# A minibinder on the surface of holo-[acyl-carrier-protein] synthase

The starting design is a helical minibinder of 63 residues that lays its first two helices against holo-[acyl-carrier-protein] synthase from a Nitrospirota bacterium. All structures and binding outcomes here are predictions, with no measured affinities behind them.

Target sequence: MILGVGVDIVSNQRIEEAVQTFDAFLERIYTKDEIAYCYKRAKPYPSLAARFAAKEAMIKAIPSCEAIPMTEIEVVVEDNGQPSIQPGKTLKEELDKAGATAVHLSISHEKSYSVAYIVIEKTG

Starting binder sequence: NEGETEEEREKRRQILFFVKLAVEQDKSDARALHFILRFLGDPSPAAAAYIRAELRRRRRARQ

The predicted pose of the binder on its target:
Amino acid sequence: MILGVGVDIVSNQRIEEAVQTFDAFLERIYTKDEIAYCYKRAKPYPSLAARFAAKEAMIKAIPSCEAIPMTEIEVVVEDNGQPSIQPGKTLKEELDKAGATAVHLSISHEKSYSVAYIVIEKTG
Amino acid sequence: NEGETEEEREKRRQILFFVKLAVEQDKSDARALHFILRFLGDPSPAAAAYIRAELRRRRRARQ
């Protein structure tokens, strides 16, 4: 059974502008591991925008997560290259309260935009 | 708010986030407003009025 879905699209350039405008933007939104992953790339902003989109999509899929720091909604890349959500402690508690059994993430990006899609399941 | 769409909630959350950063980092209201409207892609007078009100409210709270 689908508990919730969320989708978000983010401009890569607007993320770049946020990073350049606000010293604290990166550490308020992203974990250290996410920052490290994104900055290994020649162009980090599509990867940063995709993660921003994933965090926004997560909140849309389960609105009770709106109050949780966005660093709790961590995107990790598995050995096979698949992105997934590694929930922080508070996010995991919210997912458990909602009865969530799986969180699915898909990311796509181009030169200008990044999109993320979240599906949350519960075992029915 | 009960009548608020997903898009409206997202915009409100992003406005409040960037207003907080702008005040913390001493960005002028004009610079903050310009950035936030561009970030949202929403140049509407309603969005501008809301952002100005939130900037004013948060600066007052920090005095």

Binder helix 1 sets F17, F18, L21 and A22 against a largely hydrophobic patch formed by target A18, F22, F25, R28 and I29. Nearer its N terminus, the same helix meets the charged target residues E56, K60 and E66. From helix 2, binder F35, R38 and F39 reach the target helix that carries R14 and E17.

Each trial makes replacements in the incumbent, the best binder so far, and is compared with it.

## Trial 1: K27→I, G41→E and P43→D

All three positions lie in binder loops. K27 rests on target F22 and hydrogen-bonds to the backbone of target T21, G41 grazes target R14, and P43 has no steady partner. Predicted binding is greatly reduced, and no reliable complex emerges. Isoleucine cannot form a side-chain hydrogen bond, and losing glycine and proline may reshape their loop, but these effects cannot be separated.

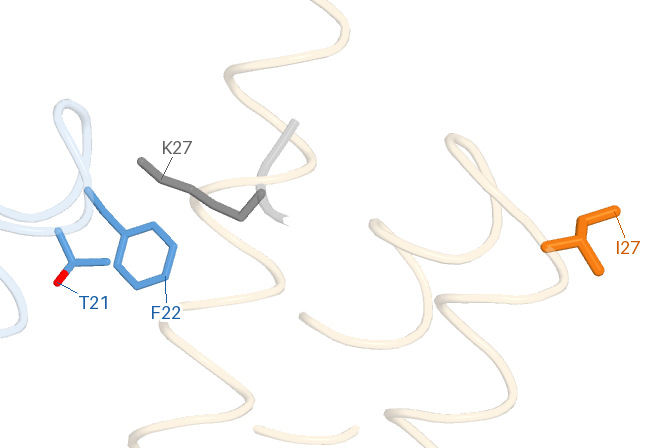
K27→I overlaid on the earlier pose, with the old side chain in gray, the new one in orange, and target T21 and F22 in blue. Dashes in these pictures mark polar contacts in a single prediction; the text goes by what most predictions agree on, which may be fewer bonds.

## Trial 2: Q14→I

Binder Q14, on helix 1, hydrogen-bonds to target E56. Isoleucine here is expected to reduce affinity, and the binder's placement becomes uncertain. In this design the polar amide may help to secure a strongly charged part of the interface.

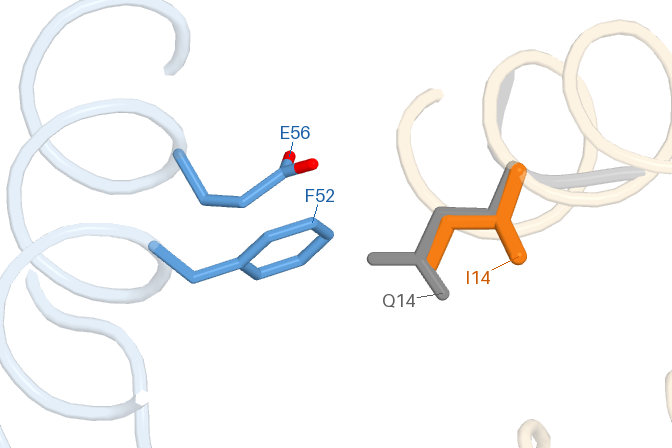
Q14→I overlaid on the earlier pose, beside target F52 and E56.

## Trial 3: F17→I

The ring of binder F17 extends from helix 1 to target F25, R28 and I29. With isoleucine, predicted binding is reduced and the complex is poorly defined. Hydrophobicity alone seems insufficient: a shorter, branched side chain probably cannot cover the same surface as the ring.

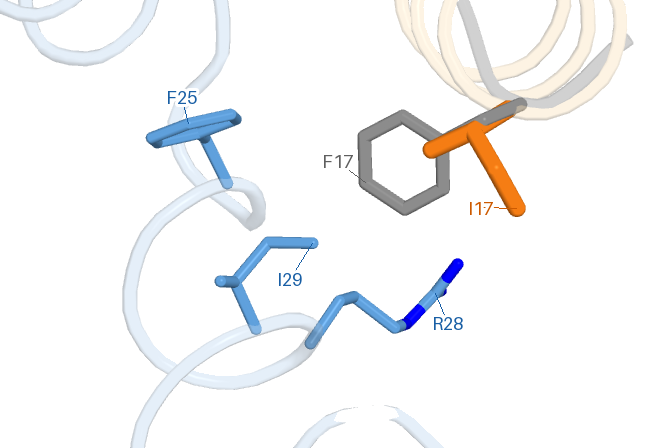
F17→I superimposed on the earlier pose, with target F25, R28 and I29.

## Trial 4: E10→S

On helix 1, binder E10 forms a salt bridge with target K60 but also lies close to the acidic target residues D8 and E56. The replacement is expected to enhance affinity, and the variant becomes the incumbent.

S10 hydrogen-bonds to target E56, while binder E7 takes over the bridge to K60. Farther along, binder Q25 loses a hydrogen bond to the backbone of target A24. The likely benefit is that a small neutral donor turns repulsion into a hydrogen bond without leaving the lysine unpaired.

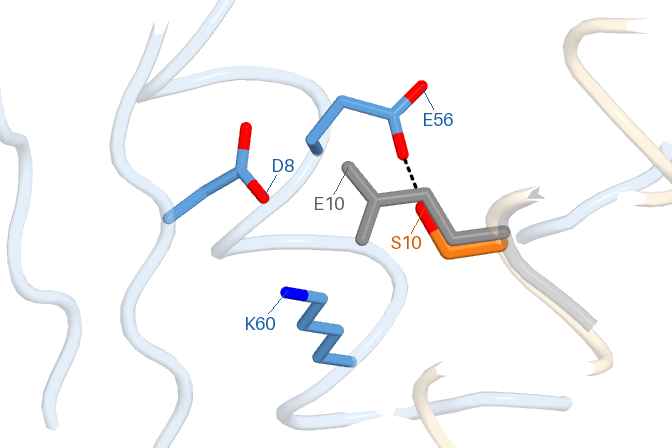
E10→S among target D8, E56 and K60.

## Trial 5: Q14→D and R38→S

In the incumbent, binder Q14 lies against target F52. Binder R38, on helix 2, makes a backbone hydrogen bond to target R14, whose charge it shares, and a salt bridge with target E17. Predicted binding falls sharply, leaving no dependable pose. Aspartate may bring back repulsion near target E56, while serine cannot keep the salt bridge, so either could contribute.

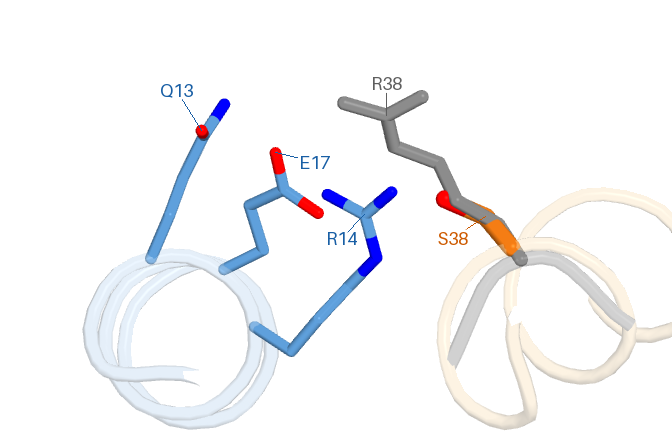
R38→S near target Q13, R14 and E17.

## Trial 6: F17→L, A22→F and Q25→Y

Along helix 1, binder F17 contacts target F25, R28 and I29, and binder A22 and Q25 both touch target F22. Q25 also meets target D23 and hydrogen-bonds to its backbone. Together the replacements are expected to reduce affinity greatly. The variant cannot be placed with confidence; plausibly leucine underfills one site while two new rings crowd target F22.

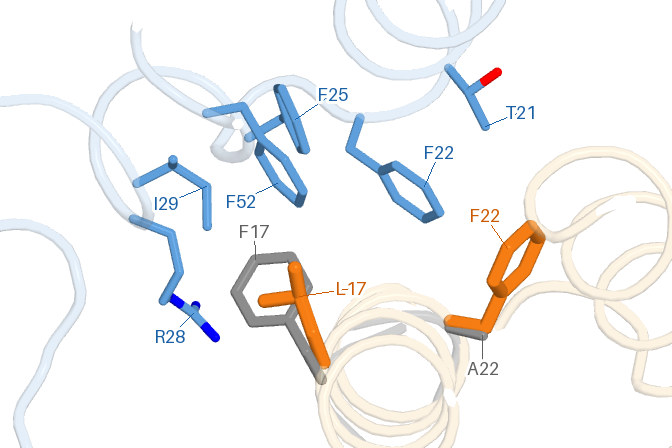
F17→L and A22→F with target T21, F22, F25, R28, I29 and F52.

## Trial 7: E6→A, R9→K and Q25→A

Early in helix 1, binder E6 and R9 only brush target K60 and E66, respectively. At its far end, Q25 contacts target F22 and D23. Predicted binding is improved, and all three replacements are carried forward.

A6 has no steady contact, K9 still brushes target E66, and A25 just reaches target F22. These sparser contacts do not explain the gain. Alanine's preference for helices may stabilize the binder, though no single replacement can be credited.

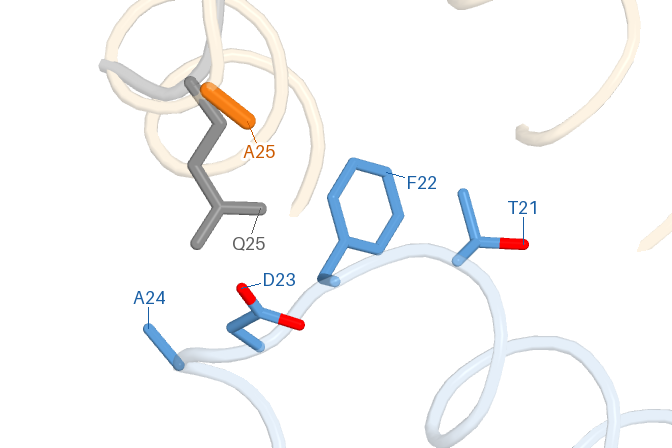
Q25→A beside target T21, F22, D23 and A24.

## Trial 8: A22→V and F39→I

Binder A22 sits against target F22, while F39 on helix 2 nestles among target R14, I15 and F52. A large loss of affinity is predicted, with no well-defined complex. Both new residues branch at the β carbon, which helices tolerate less readily. Valine may also be too bulky for its site, and isoleucine too short to stand in for the ring.

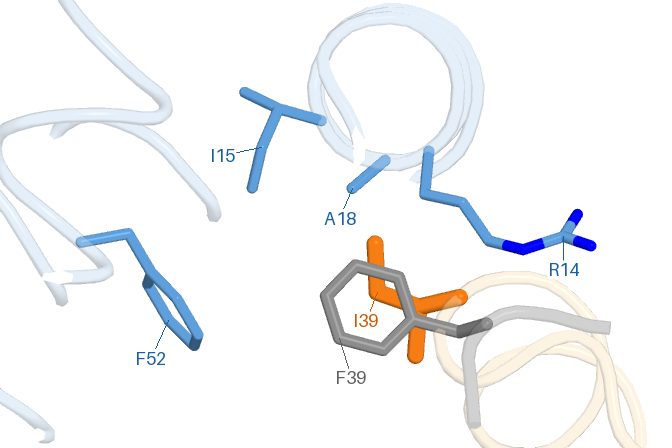
F39→I with target R14, I15, A18 and F52.

## Trial 9: R38→H and F39→Q

These neighbors on helix 2 both engage target R14. R38 also pairs with target E17, and F39 touches target I15 and F52. Predicted binding is much reduced. H38 only skims R14 and E17, while Q39 contacts and hydrogen-bonds to R14 but leaves I15 and F52. The new hydrogen bonds apparently cannot make up for the lost packing and salt bridge.

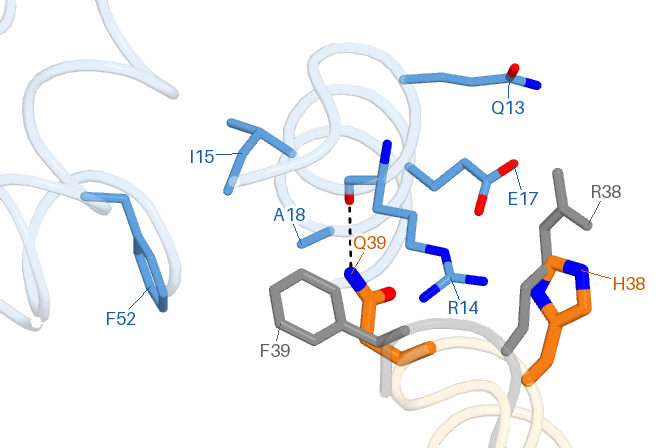
F39→Q and R38→H with target Q13, R14, I15, E17, A18 and F52.

## Trial 10: K9→R and Q14→I

Binder K9 lightly touches target E66, and binder Q14 leans on target F52. This pair is expected to enhance affinity and gives the new incumbent. The restored R9 remains marginal, whereas I14 lies against both F52 and E56 of the target.

Fuller packing by isoleucine is a plausible reason, although its effect is not isolated. The same replacement lowers predicted binding in trial 2, where glutamine hydrogen-bonds to target E56. Here there is no such bond to lose, which suggests that the intervening replacements have changed what suits this position.

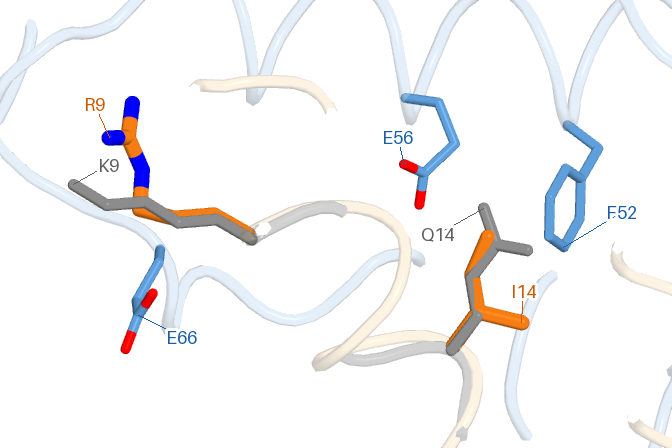
Q14→I and K9→R with target F52, E56 and E66.

## Trial 11: K27→R and A47→V

Binder K27 reaches target F22 from its loop, while A47 on helix 3 has no lasting target contact. Predicted affinity drops steeply. R27 still meets F22 and V47 gains no partner, so the contacts offer no explanation. An effect on the binder's own fold is possible.

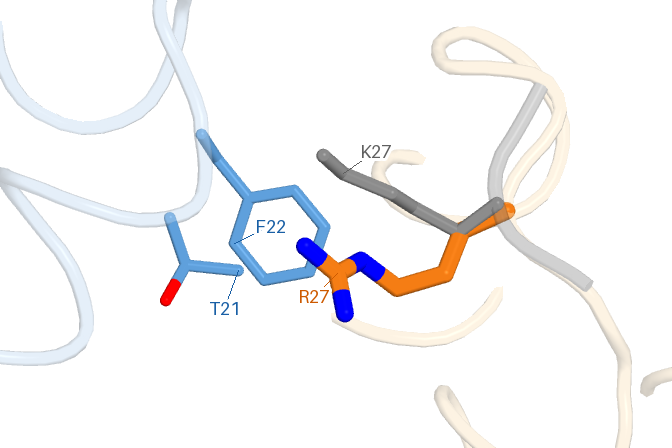
K27→R next to target T21 and F22.

## Trial 12: E7→D, F18→L and F39→L

Binder E7 bridges to target K60. Binder F18 contacts target A18, F22 and F25, and binder F39 contacts target R14, I15 and F52. The combination is expected to reduce affinity severely, and it yields no trustworthy pose. Each replacement preserves charge or hydrophobicity but shortens the side chain, suggesting that reach and shape matter at one or more of these sites.

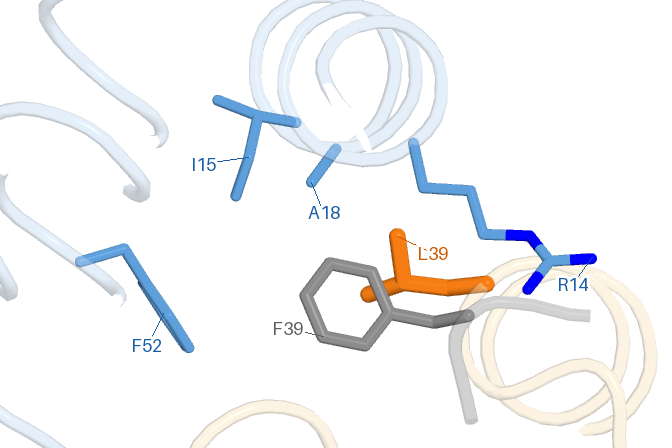
F39→L among target R14, I15, A18 and F52.

## Trial 13: A6→E, K27→R and I51→V

Of these binder residues, only K27 has a steady partner, target F22; A6 lies on helix 1 and I51 on helix 3. Predicted binding is reduced. Yet E6 now touches target K60, R27 meets target T21 as well as F22, and binder R13 gains a salt bridge with target E66. The added contacts do not account for the loss, which may reflect poorer helix stability or internal packing.

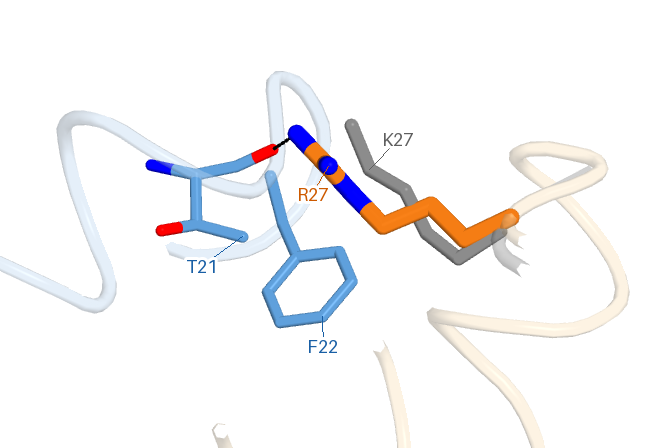
K27→R with target T21 and F22.

## Trial 14: R38→S

Binder R38 forms a salt bridge with target E17, lies against the like-charged target R14, and hydrogen-bonds to it through the backbone. Predicted binding is essentially unchanged, and the incumbent stays. S38 keeps only the backbone bond, so relief of repulsion may offset the lost bridge. This points to Q14→D as the likelier liability in trial 5, although the background differs.

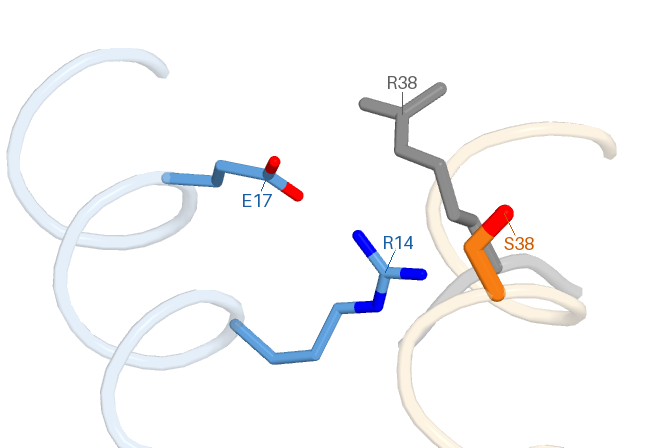
R38→S beside target R14 and E17.

## Trial 15: K27→M

The loop residue K27 of the binder rests on the ring of target F22. Methionine leaves expected affinity about the same and is not carried forward. It makes the same contact, suggesting that lysine contributes here mainly through its flexible hydrocarbon stem.

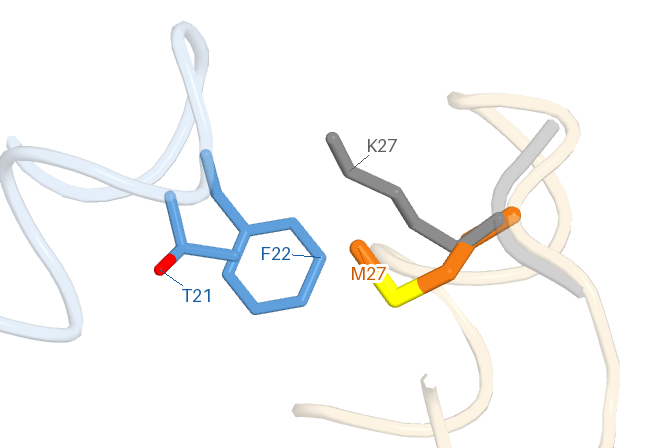
K27→M near target T21 and F22.

## Trial 16: R13→H and F35→E

Binder R13, on helix 1, bridges to target E56 and lies along target I59 and E66. Binder F35, on helix 2, covers target E17, A18, T21 and F22. Predicted binding is greatly reduced.

H13 keeps the packing and adds target M70, but offers E56 only a hydrogen bond. E35 retains just T21 and F22. Although new contacts appear elsewhere, binder F17 loses target F25, binder A22 loses target F22, and binder R38 loses its backbone bond. The missing salt bridge, a carboxylate near target E17, or both may shift the whole interface.

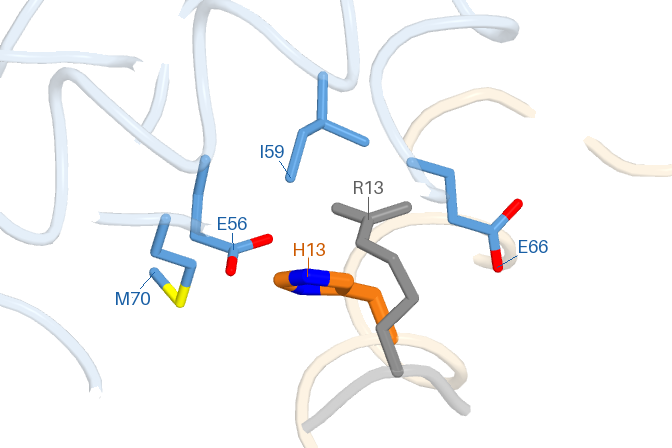
R13→H with target E56, I59, E66 and M70.

## Trial 17: L21→A

From helix 1, binder L21 fits between target F22, F25 and R28. Trimming it to alanine is expected to reduce affinity greatly, and the binder has no reliable placement. A methyl group probably leaves a gap in the middle of the hydrophobic patch.

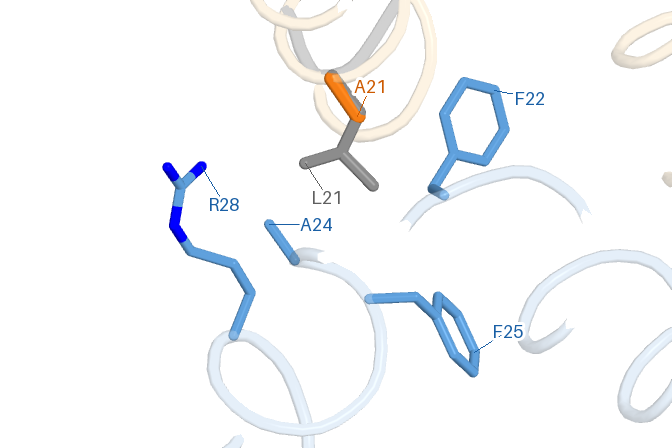
L21→A overlaid on the earlier pose, with target F22, A24, F25 and R28.

## Trial 18: I14→V, K27→L and F39→Y

Binder I14 contacts target F52 and E56, K27 contacts target F22, and F39 contacts target R14, I15 and F52. The result is a large fall in predicted affinity. L27 keeps its partner, but V14 merely grazes E56 and Y39 retains only R14. Both positions thus lose target F52, perhaps because valine is too short and the tyrosine hydroxyl fits poorly in a nonpolar site.

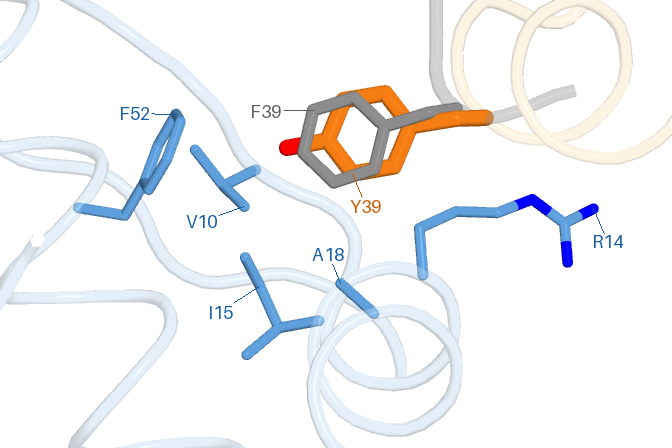
F39→Y with target V10, R14, I15, A18 and F52.

## The design with E6→A, E10→S, Q14→I and Q25→A

The incumbent from trial 10 is the best design overall. Its predicted binding is greatly improved over the start, and its interface is modelled with confidence.

Final binder sequence: NEGETAEERSKRRIILFFVKLAVEADKSDARALHFILRFLGDPSPAAAAYIRAELRRRRRARQ

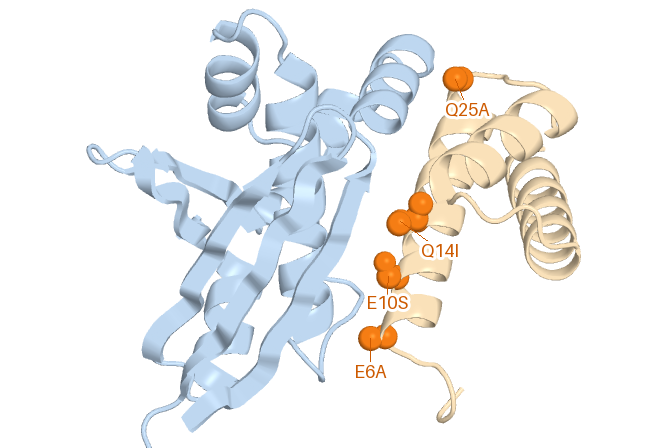
The whole final complex, with the target in pale blue, the binder in pale orange, and side chains that differ from the start as orange spheres.

## What this target asks of a binder

The predictions favor large hydrophobic side chains over the target patch around F22 and F25. Single replacements support leucine at binder position 21 and phenylalanine at 17. Phenylalanine also appears preferable at 18, at 35, and at 39, where it reaches target I15 and F52. That evidence comes only from combined replacements, as does the case for a small residue at binder position 22.

Around target E56, the favored arrangement is a small neutral hydrogen-bond donor at binder position 10, arginine at 13 and, in that setting, isoleucine at 14, with binder E7 pairing with target K60. The margins allow some freedom, since methionine at binder position 27 or serine at 38 leaves predicted binding about the same.

The predictions argue against placing acids near target D8, E56 or E17, shrinking the hydrophobic anchors, and making those anchors polar. Extra peripheral contacts do not by themselves promise higher predicted affinity.